The target was UPF0235 protein A2Y54_04440 from Chloroflexota, possibly a single domain of it: MVRKFTLHDGKRGSALTLRVTSRASRNAIVGVLNDGTIKVHLKAPPVNDKANQALIGLLAEVLQVAKSRIDIIAGATGRDKLVSVLDMDTSVAHKRIVAHIEEID

The starting binder was an antibody Fv: VH: QVQLQESGPGLVKPSETLSLTCTVSGGSSSSSVFSPGWIRQPPGKGLEWIGSIYRKRITSYNPSLKSRVTISVDTSKNQFSLKMNSMTAADTAVYYCARAELHEDDLFGGGFVVSISYWGQGTLVTVSS VL: QSALTQPPSVSGAPGQRVAISCTGSSAHNFDESYAHWYQQLPRTAPKLLIYGNNQRPSGVPDRFSGSQSGTSASLVITGLQPEDEADYFCQSFIGGRLDFVFGTGTKVTVL

This is the structural model for those sequences.
């Protein structure tokens, strides 16, 4: 079951805290950690812009927004990342992520 | 060295809105400076985080204060501000502006930690009739 | 709301060792986050003392050290000196929630 998580409201959008596992078999949002961090698997290695581009693409697809509305605002080179989603309500983003995870399961 | 200085009224009447400004000065040599925020401390008591703003647009607020608080940034003046509505005597405290610093290292399992590395001197705000 | 509990006070003689505990709840603890510690001298702002469990910022003496296990963290001061008399606060940052949570604070008295 998908654990509950909390998105952070912003002036023009919301934020997600993600934990990325690189070199996975596919790009997917796979679950939620106890602290609300969203688990993500990416095929790309973590050391270049490809992983971050894949992450943005995955989130854009799941959240149904243009890639230009997604920005990695912290942790760009690390496993844990803070990502902003411009002009997206936190309740909408939450519902779309939960629905995506439950659909895969 | 980054320096932070709070400014604003020291006395606020009940039900009024507190408005504080933090002026950031001094050159920063650290690219790890992350987010501005506000913390308060009632006299003789502990520290309470009020809220933070990330990349000038994403805010996170203490849930107990969220309905009354707005934090904003004015990049052109190197300032950020706090507005807190509906003040009561329970809101009497020293208010600190602060800036967090993000640290990434293999020591943190590939994640990051966020510490409150820079603090203003604090300004006492008293709520009284 | 505070989820991190510290003893209200600890004391020691100059040169001695004191330890300050910081204990979290099931919702806020150190299983998935790192402890940070602040020193607040009388009538001054807090100052970062320890971050990321056990990392000392530049200028902090090595007689200050931190550790954490499970739901608890600890700050240890060895070689206690009169200028160490202050309030000490632990703090966690909950990354999934972007929350800063402070401990209840501990007054260190040097006898």
């Amino acid at each position: 079951m998908v654990r509950k998580f909390t998105l952070h409201d912003g002036k023009r959008g919301s934020a997600l805290t993600l934990r990325v596992t690189s070199r996975a078999s596919r790009n997917a949002i796979v679950g939620v950690l106890n602290d609300g961090t969203i688990k993500v698997h990416l095929k790309a290695p973590p050391v270049n812009d490809k992983a971050n581009q894949a992450l943005i693409g995955l989130l854009a697809e799941v959240l149904q927004v243009a890639k230009s509305r997604i920005d990695i605002i912290a942790g760009a080179t690390g496993r844990d990342k803070l990502v902003s989603v411009l002009d997206m309500d936190t309740s909408v983003a939450h519902k779309r992520i939960v629905a995506h995870i439950e659909e895969i399961d | 060295q980054v320096q932070l200085q709070e400014s604003g009224p020291g006395l606020v009447k009940p039900s009024e809105t507190l408005s504080l400004t933090c002026t950031v000065s001094g050159g920063s040599s650290s690219s790890s400076v992350f987010s501005p925020g506000w913390i308060r401390q009632p006299p003789g008591k502990g520290l309470e985080w009020i809220g933070s703003i990330y990349r000038k647009r994403i805010t996170s607020y203490n849930p107990s204060l969220k309905s009354r608080v707005t934090i904003s940034v004015d990049t052109s003046k190197n300032q950020f501000s706090l507005k807190m509505n509906s003040m009561t005597a329970a809101d009497t405290a020293v208010y600190y502006c602060a800036r967090a610093e993000l640290h990434e290292d293999d020591l943190f399992g590939g994640g990051f930690v966020v510490s409150i590395s820079y603090w203003g001197q604090g300004t006492l705000v008293t709520v009284s009739s | 709301q505070s989820a991190l509990t510290q003893p209200p006070s600890v004391s020691g003689a100059p040169g001695q060792r004191v330890a300050i505990s910081c204990t979290g709840s099931s919702a806020h603890n150190f299983d998935e986050s790192y402890a940070h510690w602040y020193q607040q001298l009388p009538r001054t702002a807090p100052k970062l003392l320890i971050y990321g469990n056990n990392q000392r910022p530049s200028g902090v003496p090595d007689r200050f050290s931190g550790s954490q296990s499970g739901t608890s963290a600890s700050l240890v001061i060895t070689g206690l000196q009169p200028e160490d008399e202050a309030d000490y606060f632990c703090q966690s940052f909950i990354g999934g929630r972007l929350d800063f949570v402070f401990g209840t604070g501990t007054k260190v008295t040097v006898l």

The site comprised strands bearing target residues Thr17, Ile73 and Leu82, together with loops around Asp35 and Arg79. Initially, VH Phe34 and VL Leu98 rested on Leu82, CDR-H2 lay against Ile73 and Ser84, CDR-H3 met Arg79 to Lys81, and CDR-L3 reached Thr17.

All structures and binding outcomes described here are computational predictions, and none was measured. Each mutant was made from, and compared with, the best design so far, called the baseline. Numbering is sequential along each chain. Binder residues are labelled VH or VL, and unlabelled residues belong to the target.

## Mutant 1: VH Y54G, VH E104R and VL I94T

Together, VH Y54G, VH E104R and VL I94T were predicted to impair binding severely. VH Tyr54 had made no consistent contact, VH Glu104 had grazed the Gly75 to Gly78 loop, and VL Ile94 had brushed Asp35. The mutant could not be placed reliably, and the loss could not be assigned to any one substitution.

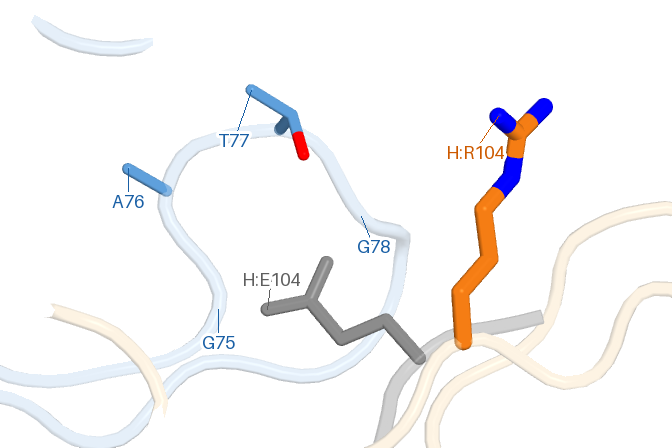
VH E104R, laid onto the earlier pose near Gly75 to Gly78, with the old side chain gray, the new one orange and target residues blue. In every panel, a dashed line is a polar contact in that particular model; the text goes by what most predictions agree on, which may be fewer bonds.

## Mutant 2: VH R55Y

VH R55Y, in CDR-H2, was predicted to improve binding and became the baseline. The arginine had packed against Ile73 and hydrogen-bonded to its backbone, whereas tyrosine kept only the packing. An uncharged side chain may be easier to bury there, although the contacts alone did not explain the gain.

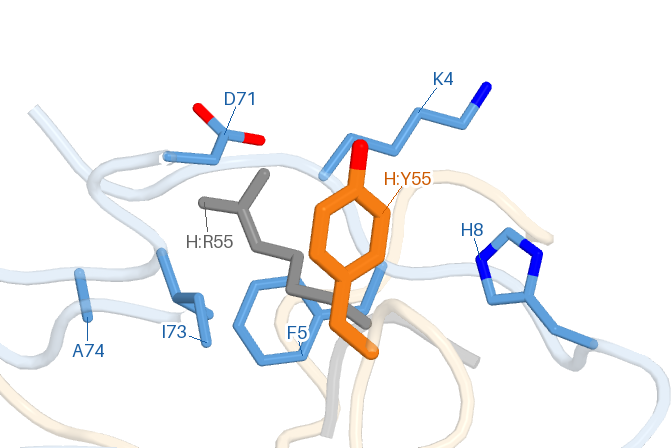
VH R55Y beside Asp71, Ile73 and Ala74.

## Mutant 3: VL G96S

With VL G96S, predicted binding was greatly impaired. This CDR-L3 glycine had formed a backbone-to-backbone hydrogen bond with Asp35, and the mutant had no dependable pose. The loop may have required the close approach or unusual backbone angles that glycine allows.

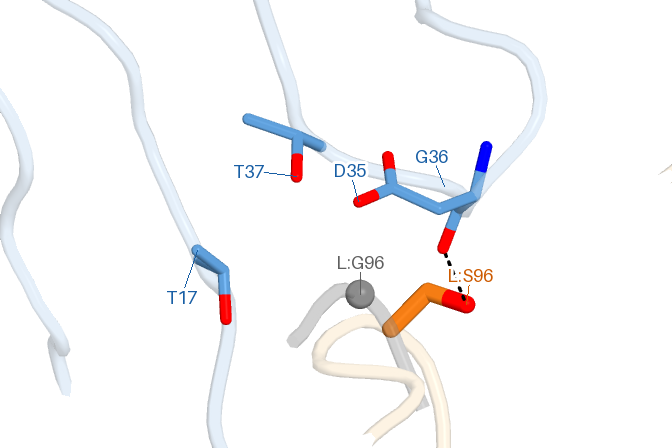
VL G96S near Thr17 and Asp35 to Thr37.

## Mutant 4: VH I53V

VH I53V left predicted binding essentially unchanged and was not retained. Neither side chain at this CDR-H2 position touched the target consistently, so losing a methylene group apparently mattered little.

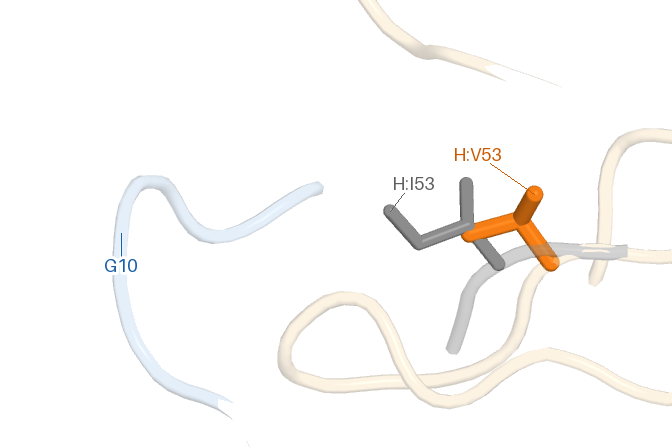
VH I53V with Gly10.

## Mutant 5: VL G95F

VL G95F was predicted to improve binding greatly and was carried forward. The CDR-L3 glycine had offered a backbone hydrogen bond to Thr17. Phenylalanine instead packed against Thr17, Thr37, Asp80 and Lys81, probably filling space over the nonpolar parts of these residues.

The pose also shifted. VH Tyr55 gained Ala74 and Leu82, and VH Arg57 formed a salt bridge with Asp71, while VH Phe34 left Leu82 and VH Phe112 left Lys81. Some of the benefit may have come from this rearrangement.

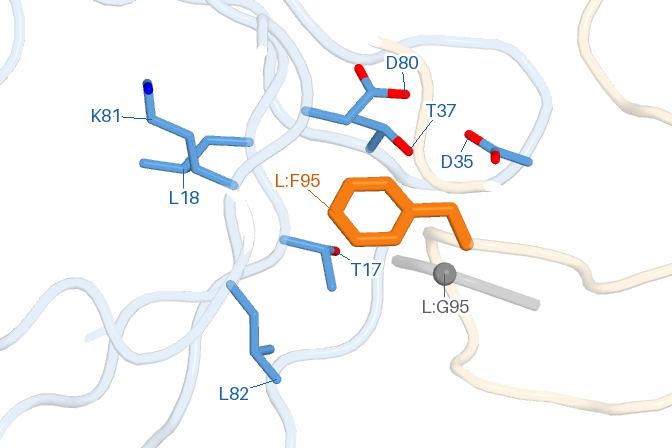
VL G95F among Thr17, Thr37, Asp80 and Lys81.

## Mutant 6: VH G111A

Predicted binding was indifferent to VH G111A, and the baseline stood. Both glycine and alanine at this CDR-H3 position only skimmed Arg79 and Asp80, suggesting room for a methyl group but little for it to grip.

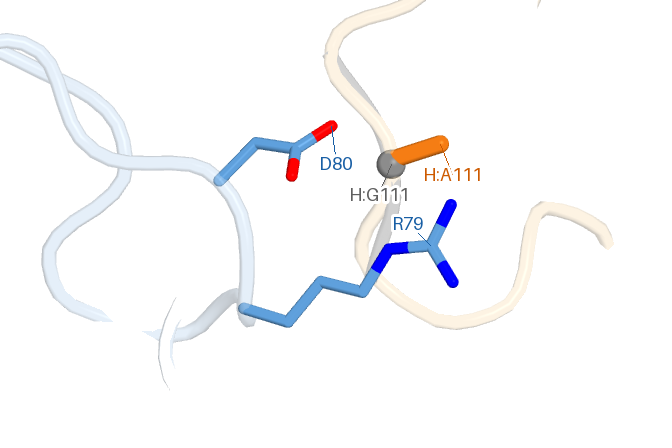
VH G111A beside Arg79 and Asp80.

## Mutant 7: VH I58R

VH I58R was predicted to impair binding and was discarded. The CDR-H2 isoleucine had sat against the hydrophobic Ala15, Ile73 and Leu82. Arginine kept Ala15, hydrogen-bonded to its backbone and reached Thr90, but left the other two. As the pose shifted, VH Tyr55 lost Ala74 and Leu82, and VH Arg57 lost its backbone bond to Lys11. The patch appeared ill suited to a long, charged side chain.

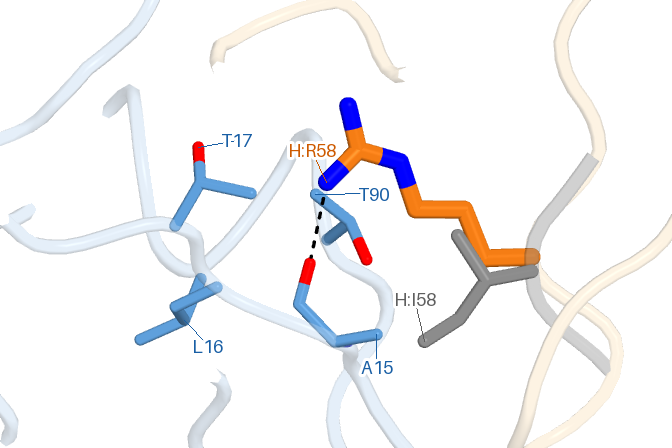
VH I58R near Ala15 and Thr90, with the old binder laid onto the new pose.

## Mutant 8: VL G96R

For VL G96R, the prediction was a large impairment of binding. In this baseline, the glycine backbone hydrogen-bonded to His8, Thr17, Asp35 and Thr37. Arginine kept the His8 bond, bonded to the Asp35 backbone and packed on Asp35 and Gly36, but lost Thr17 and Thr37. The backbone bond between VH Thr59 and Asp9 also disappeared, as though the side chain had wedged the surfaces apart.

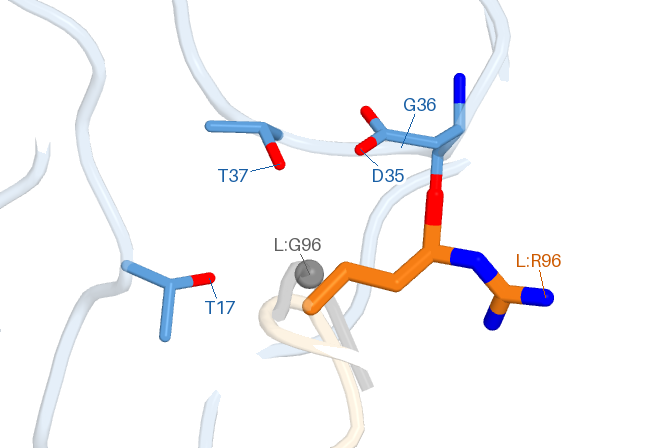
VL G96R against Thr17 and Asp35 to Thr37.

## Mutant 9: VH G110E

VH G110E made no appreciable difference to predicted binding and was not kept. Backbone hydrogen bonds from this CDR-H3 glycine to Arg79 and Asp80 gave way to marginal contact, with no salt bridge to Arg79. VH Phe112 lost its bond to Asp80 but gained packing on Gly75. This edge of the interface seemed able to rearrange at little cost.

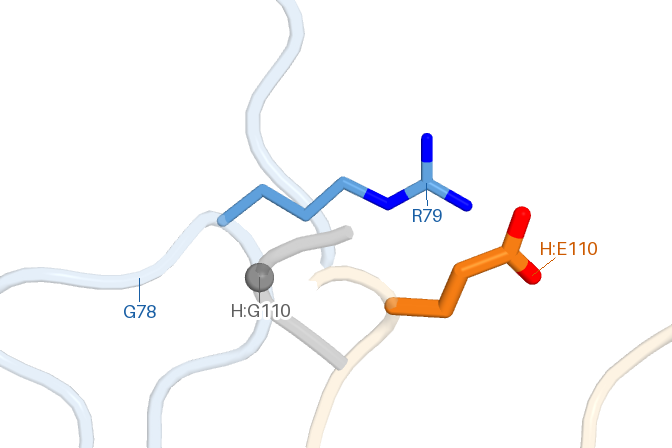
VH G110E near Gly78 and Arg79.

## Mutant 10: VH Y55D, VH F112A and VL F95E

The combination of VH Y55D, VH F112A and VL F95E was predicted to impair binding sharply. The Fv adopted a different pose. VH Asp55 paired with Arg3 instead of covering Ile73, Ala74 and Leu82. VH Ala112 moved from Ala74 and Asp80 to the stretch from Thr6 to Gly10, and VL Glu95 merely brushed Lys11. Losing so much aromatic packing plausibly dislodged the binder, but the individual effects were unresolved.

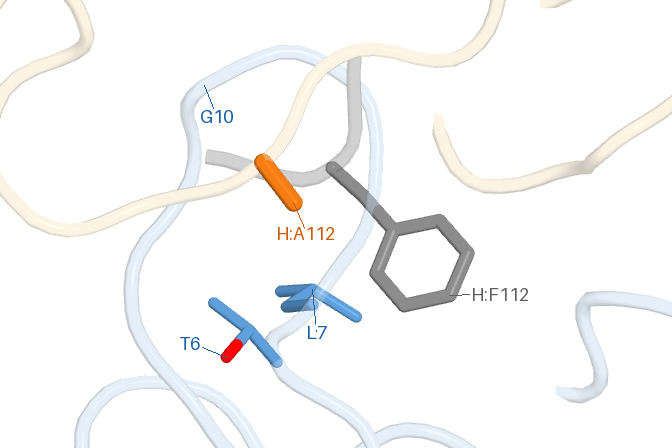
VH F112A near Thr6, Leu7 and Gly10, with the old binder laid onto the new pose.

## Mutant 11: VH Y55D

Alone, VH Y55D had little effect on predicted binding, and tyrosine was retained. Aspartate still touched Ile73 but lay near the like-charged Asp71, which lost its salt bridge to VH Arg57. VH Tyr54 and VH Phe112 took over the packing on Leu82, perhaps in compensation. The ring was therefore dispensable, and the previous mutant's loss probably required at least one of its other substitutions.

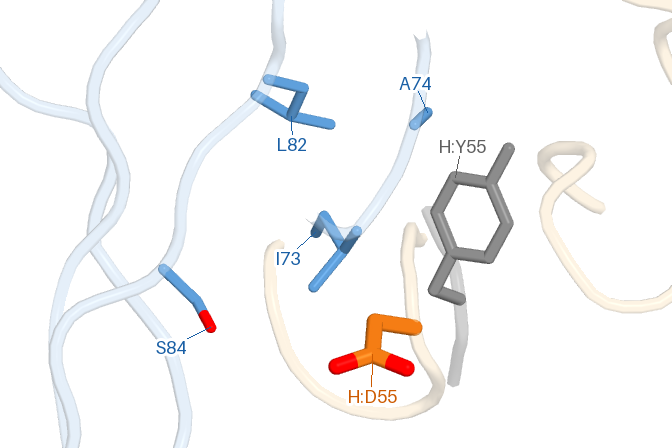
VH Y55D beside Ile73, Ala74, Leu82 and Ser84.

## Mutant 12: VH R57G

VH R57G was predicted to be about neutral, leaving the baseline in place. The CDR-H2 arginine had made a salt bridge with Asp71, a hydrogen bond to Ser84 and a backbone bond with Lys11, whereas glycine only grazed Asp9 to Lys11. Neighbours appeared to compensate: VH Lys56 paired with Asp71, and VH Tyr54 and VH Phe112 replaced VH Tyr55 on Leu82.

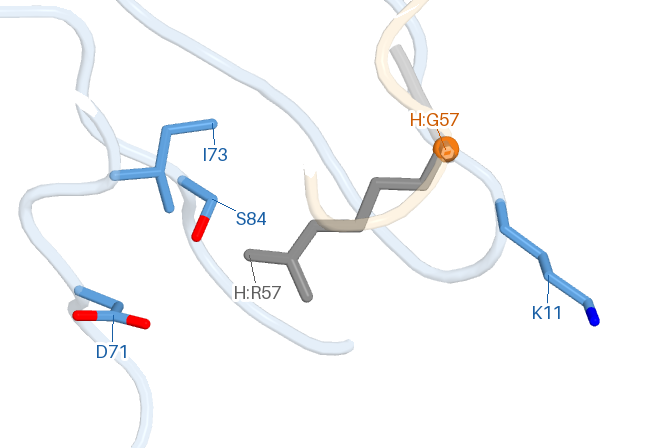
VH R57G with Lys11, Asp71, Ile73 and Ser84.

## Mutant 13: VH I58K

Substituting VH I58K was predicted to impair binding heavily. Lysine abandoned Ala15, Ile73 and Leu82 for faint contact with Thr90. The pose shifted, and new packing on Phe5 and Leu7 evidently did not offset the losses at VH Tyr55 and VH Arg57. Like arginine, lysine seemed a poor match for this hydrophobic patch, and it lacked arginine's hold on Ala15.

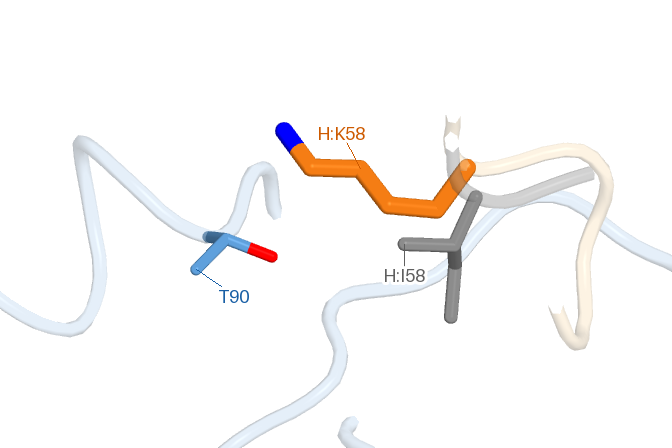
VH I58K near Thr90, with the old binder laid onto the new pose.

## Mutant 14: VL G96M

VL G96M was predicted to impair binding by a wide margin. Methionine packed on Asp35 and Gly36, but only the His8 bond survived from the glycine's network, and VH Thr59 again lost Asp9. Because this side chain is uncharged, the likelier problem was its mere presence in a tight space.

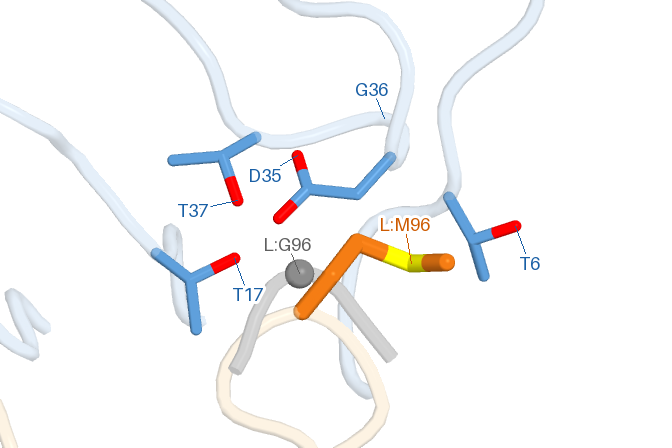
VL G96M against Thr17 and Asp35 to Thr37.

## Mutant 15: VH F112G, VL I94G and VL G96S

When VH F112G, VL I94G and VL G96S were combined, predicted binding was strongly impaired. VH Gly112 kept the backbone bond to Asp80 but lost the ring's packing on Ala74 and Asp80, and VL Gly94 no longer touched Asp35. VL Ser96 lost the bonds to Thr17 and Thr37. Given its effect in an earlier baseline, VL G96S may have been sufficient, leaving the cost of the other substitutions unknown.

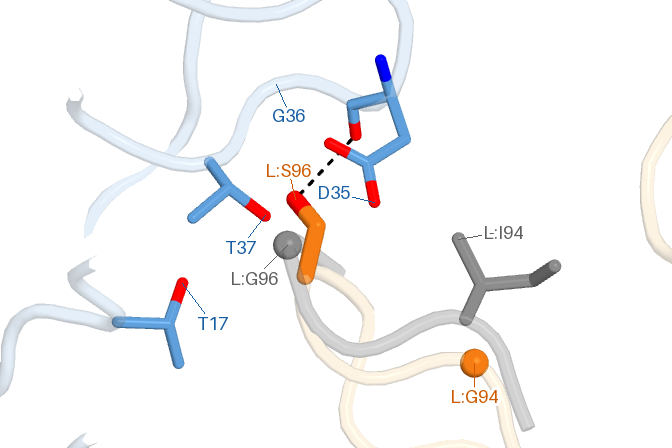
VL G96S and VL I94G near Thr17 and Asp35 to Thr37.

## Mutant 16: VH S32R, VH R57E and VH G111A

Jointly, VH S32R, VH R57E and VH G111A were predicted to improve binding, and all entered the baseline. In CDR-H1, where serine had made no stable contact, VH Arg32 formed a salt bridge with Asp71, hydrogen-bonded to the Ile72 backbone and packed on Ile73. VH Glu57 gave up the arginine's polar bonds and rested against Lys11, while VH Lys56 also paired with Asp71. VH Tyr54 replaced VH Tyr55 on Leu82.

VH Ala111 remained peripheral and had been neutral alone. The new arrangement of charges around Asp71 was thus a plausible cause, but neither VH S32R nor VH R57E was tested separately.

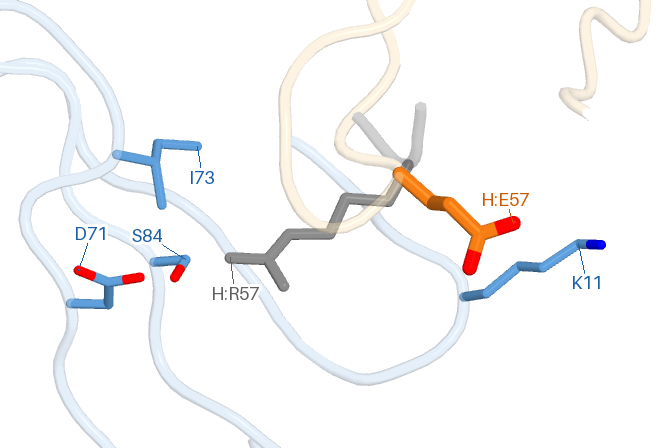
VH R57E with Lys11, Asp71, Ile73 and Ser84.

## Mutant 17: VL G96D

VL G96D was predicted to impair binding and was not adopted. Aspartate packed on Asp35 and Gly36, placing like charges together, and kept only the His8 hydrogen bond. VH Arg32 also lost its contacts with Asp71 to Ile73, although VH Glu104 gained a bond to Thr77. Crowding again seemed likely, possibly with some repulsion.

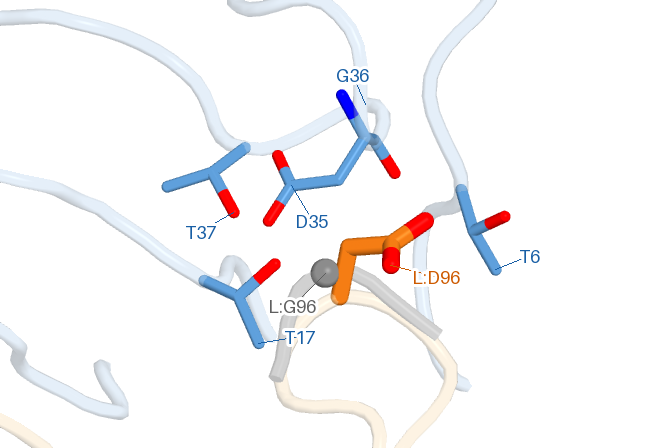
VL G96D against Thr17 and Asp35 to Thr37.

## Final design and target preferences

Mutant 16 was the best design overall, carrying VH S32R, VH R55Y, VH R57E, VH G111A and VL G95F. Its interface was modelled with confidence, and it was predicted to bind far better than the starting Fv.

Final sequences: VH: QVQLQESGPGLVKPSETLSLTCTVSGGSSSSRVFSPGWIRQPPGKGLEWIGSIYYKEITSYNPSLKSRVTISVDTSKNQFSLKMNSMTAADTAVYYCARAELHEDDLFGGAFVVSISYWGQGTLVTVSS VL: QSALTQPPSVSGAPGQRVAISCTGSSAHNFDESYAHWYQQLPRTAPKLLIYGNNQRPSGVPDRFSGSQSGTSASLVITGLQPEDEADYFCQSFIFGRLDFVFGTGTKVTVL

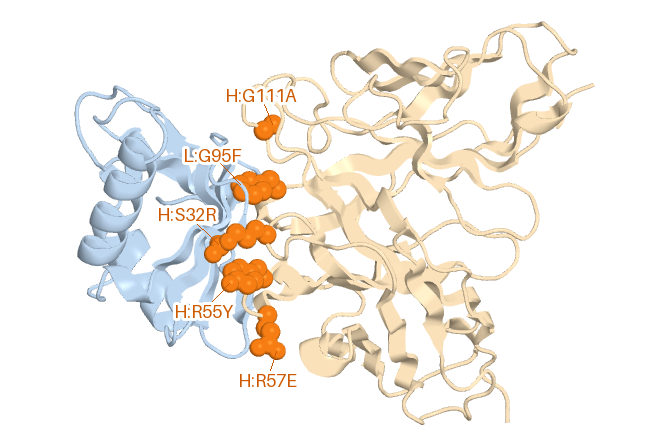
The final complex, with the target pale blue, the binder pale orange and side chains that differ from the start as orange spheres.

The predictions favored a close-fitting CDR-L3, with phenylalanine at VL 95 against Thr17, Thr37, Asp80 and Lys81, and glycine at VL 96 bonding through its backbone to His8, Thr17, Asp35 and Thr37. In CDR-H2, they favored hydrophobic isoleucine at VH 58 over Ala15 and Ile73. The best design also supplied positive charges to Asp71 from VH Arg32 and VH Lys56, aromatic cover for Leu82 from VH Tyr54 and for Ala74 from VH Phe112, and a backbone bond from VH Thr59 to Asp9, although none of these was tested in isolation.

Tyrosine was preferred to arginine at VH 55, but aspartate later did about as well, and VH 53, 57, 110 and 111 tolerated the substitutions tried. The predictions argued against long basic residues at VH 58, against stripping several aromatic contacts at once and, most consistently, against adding a side chain at VL 96.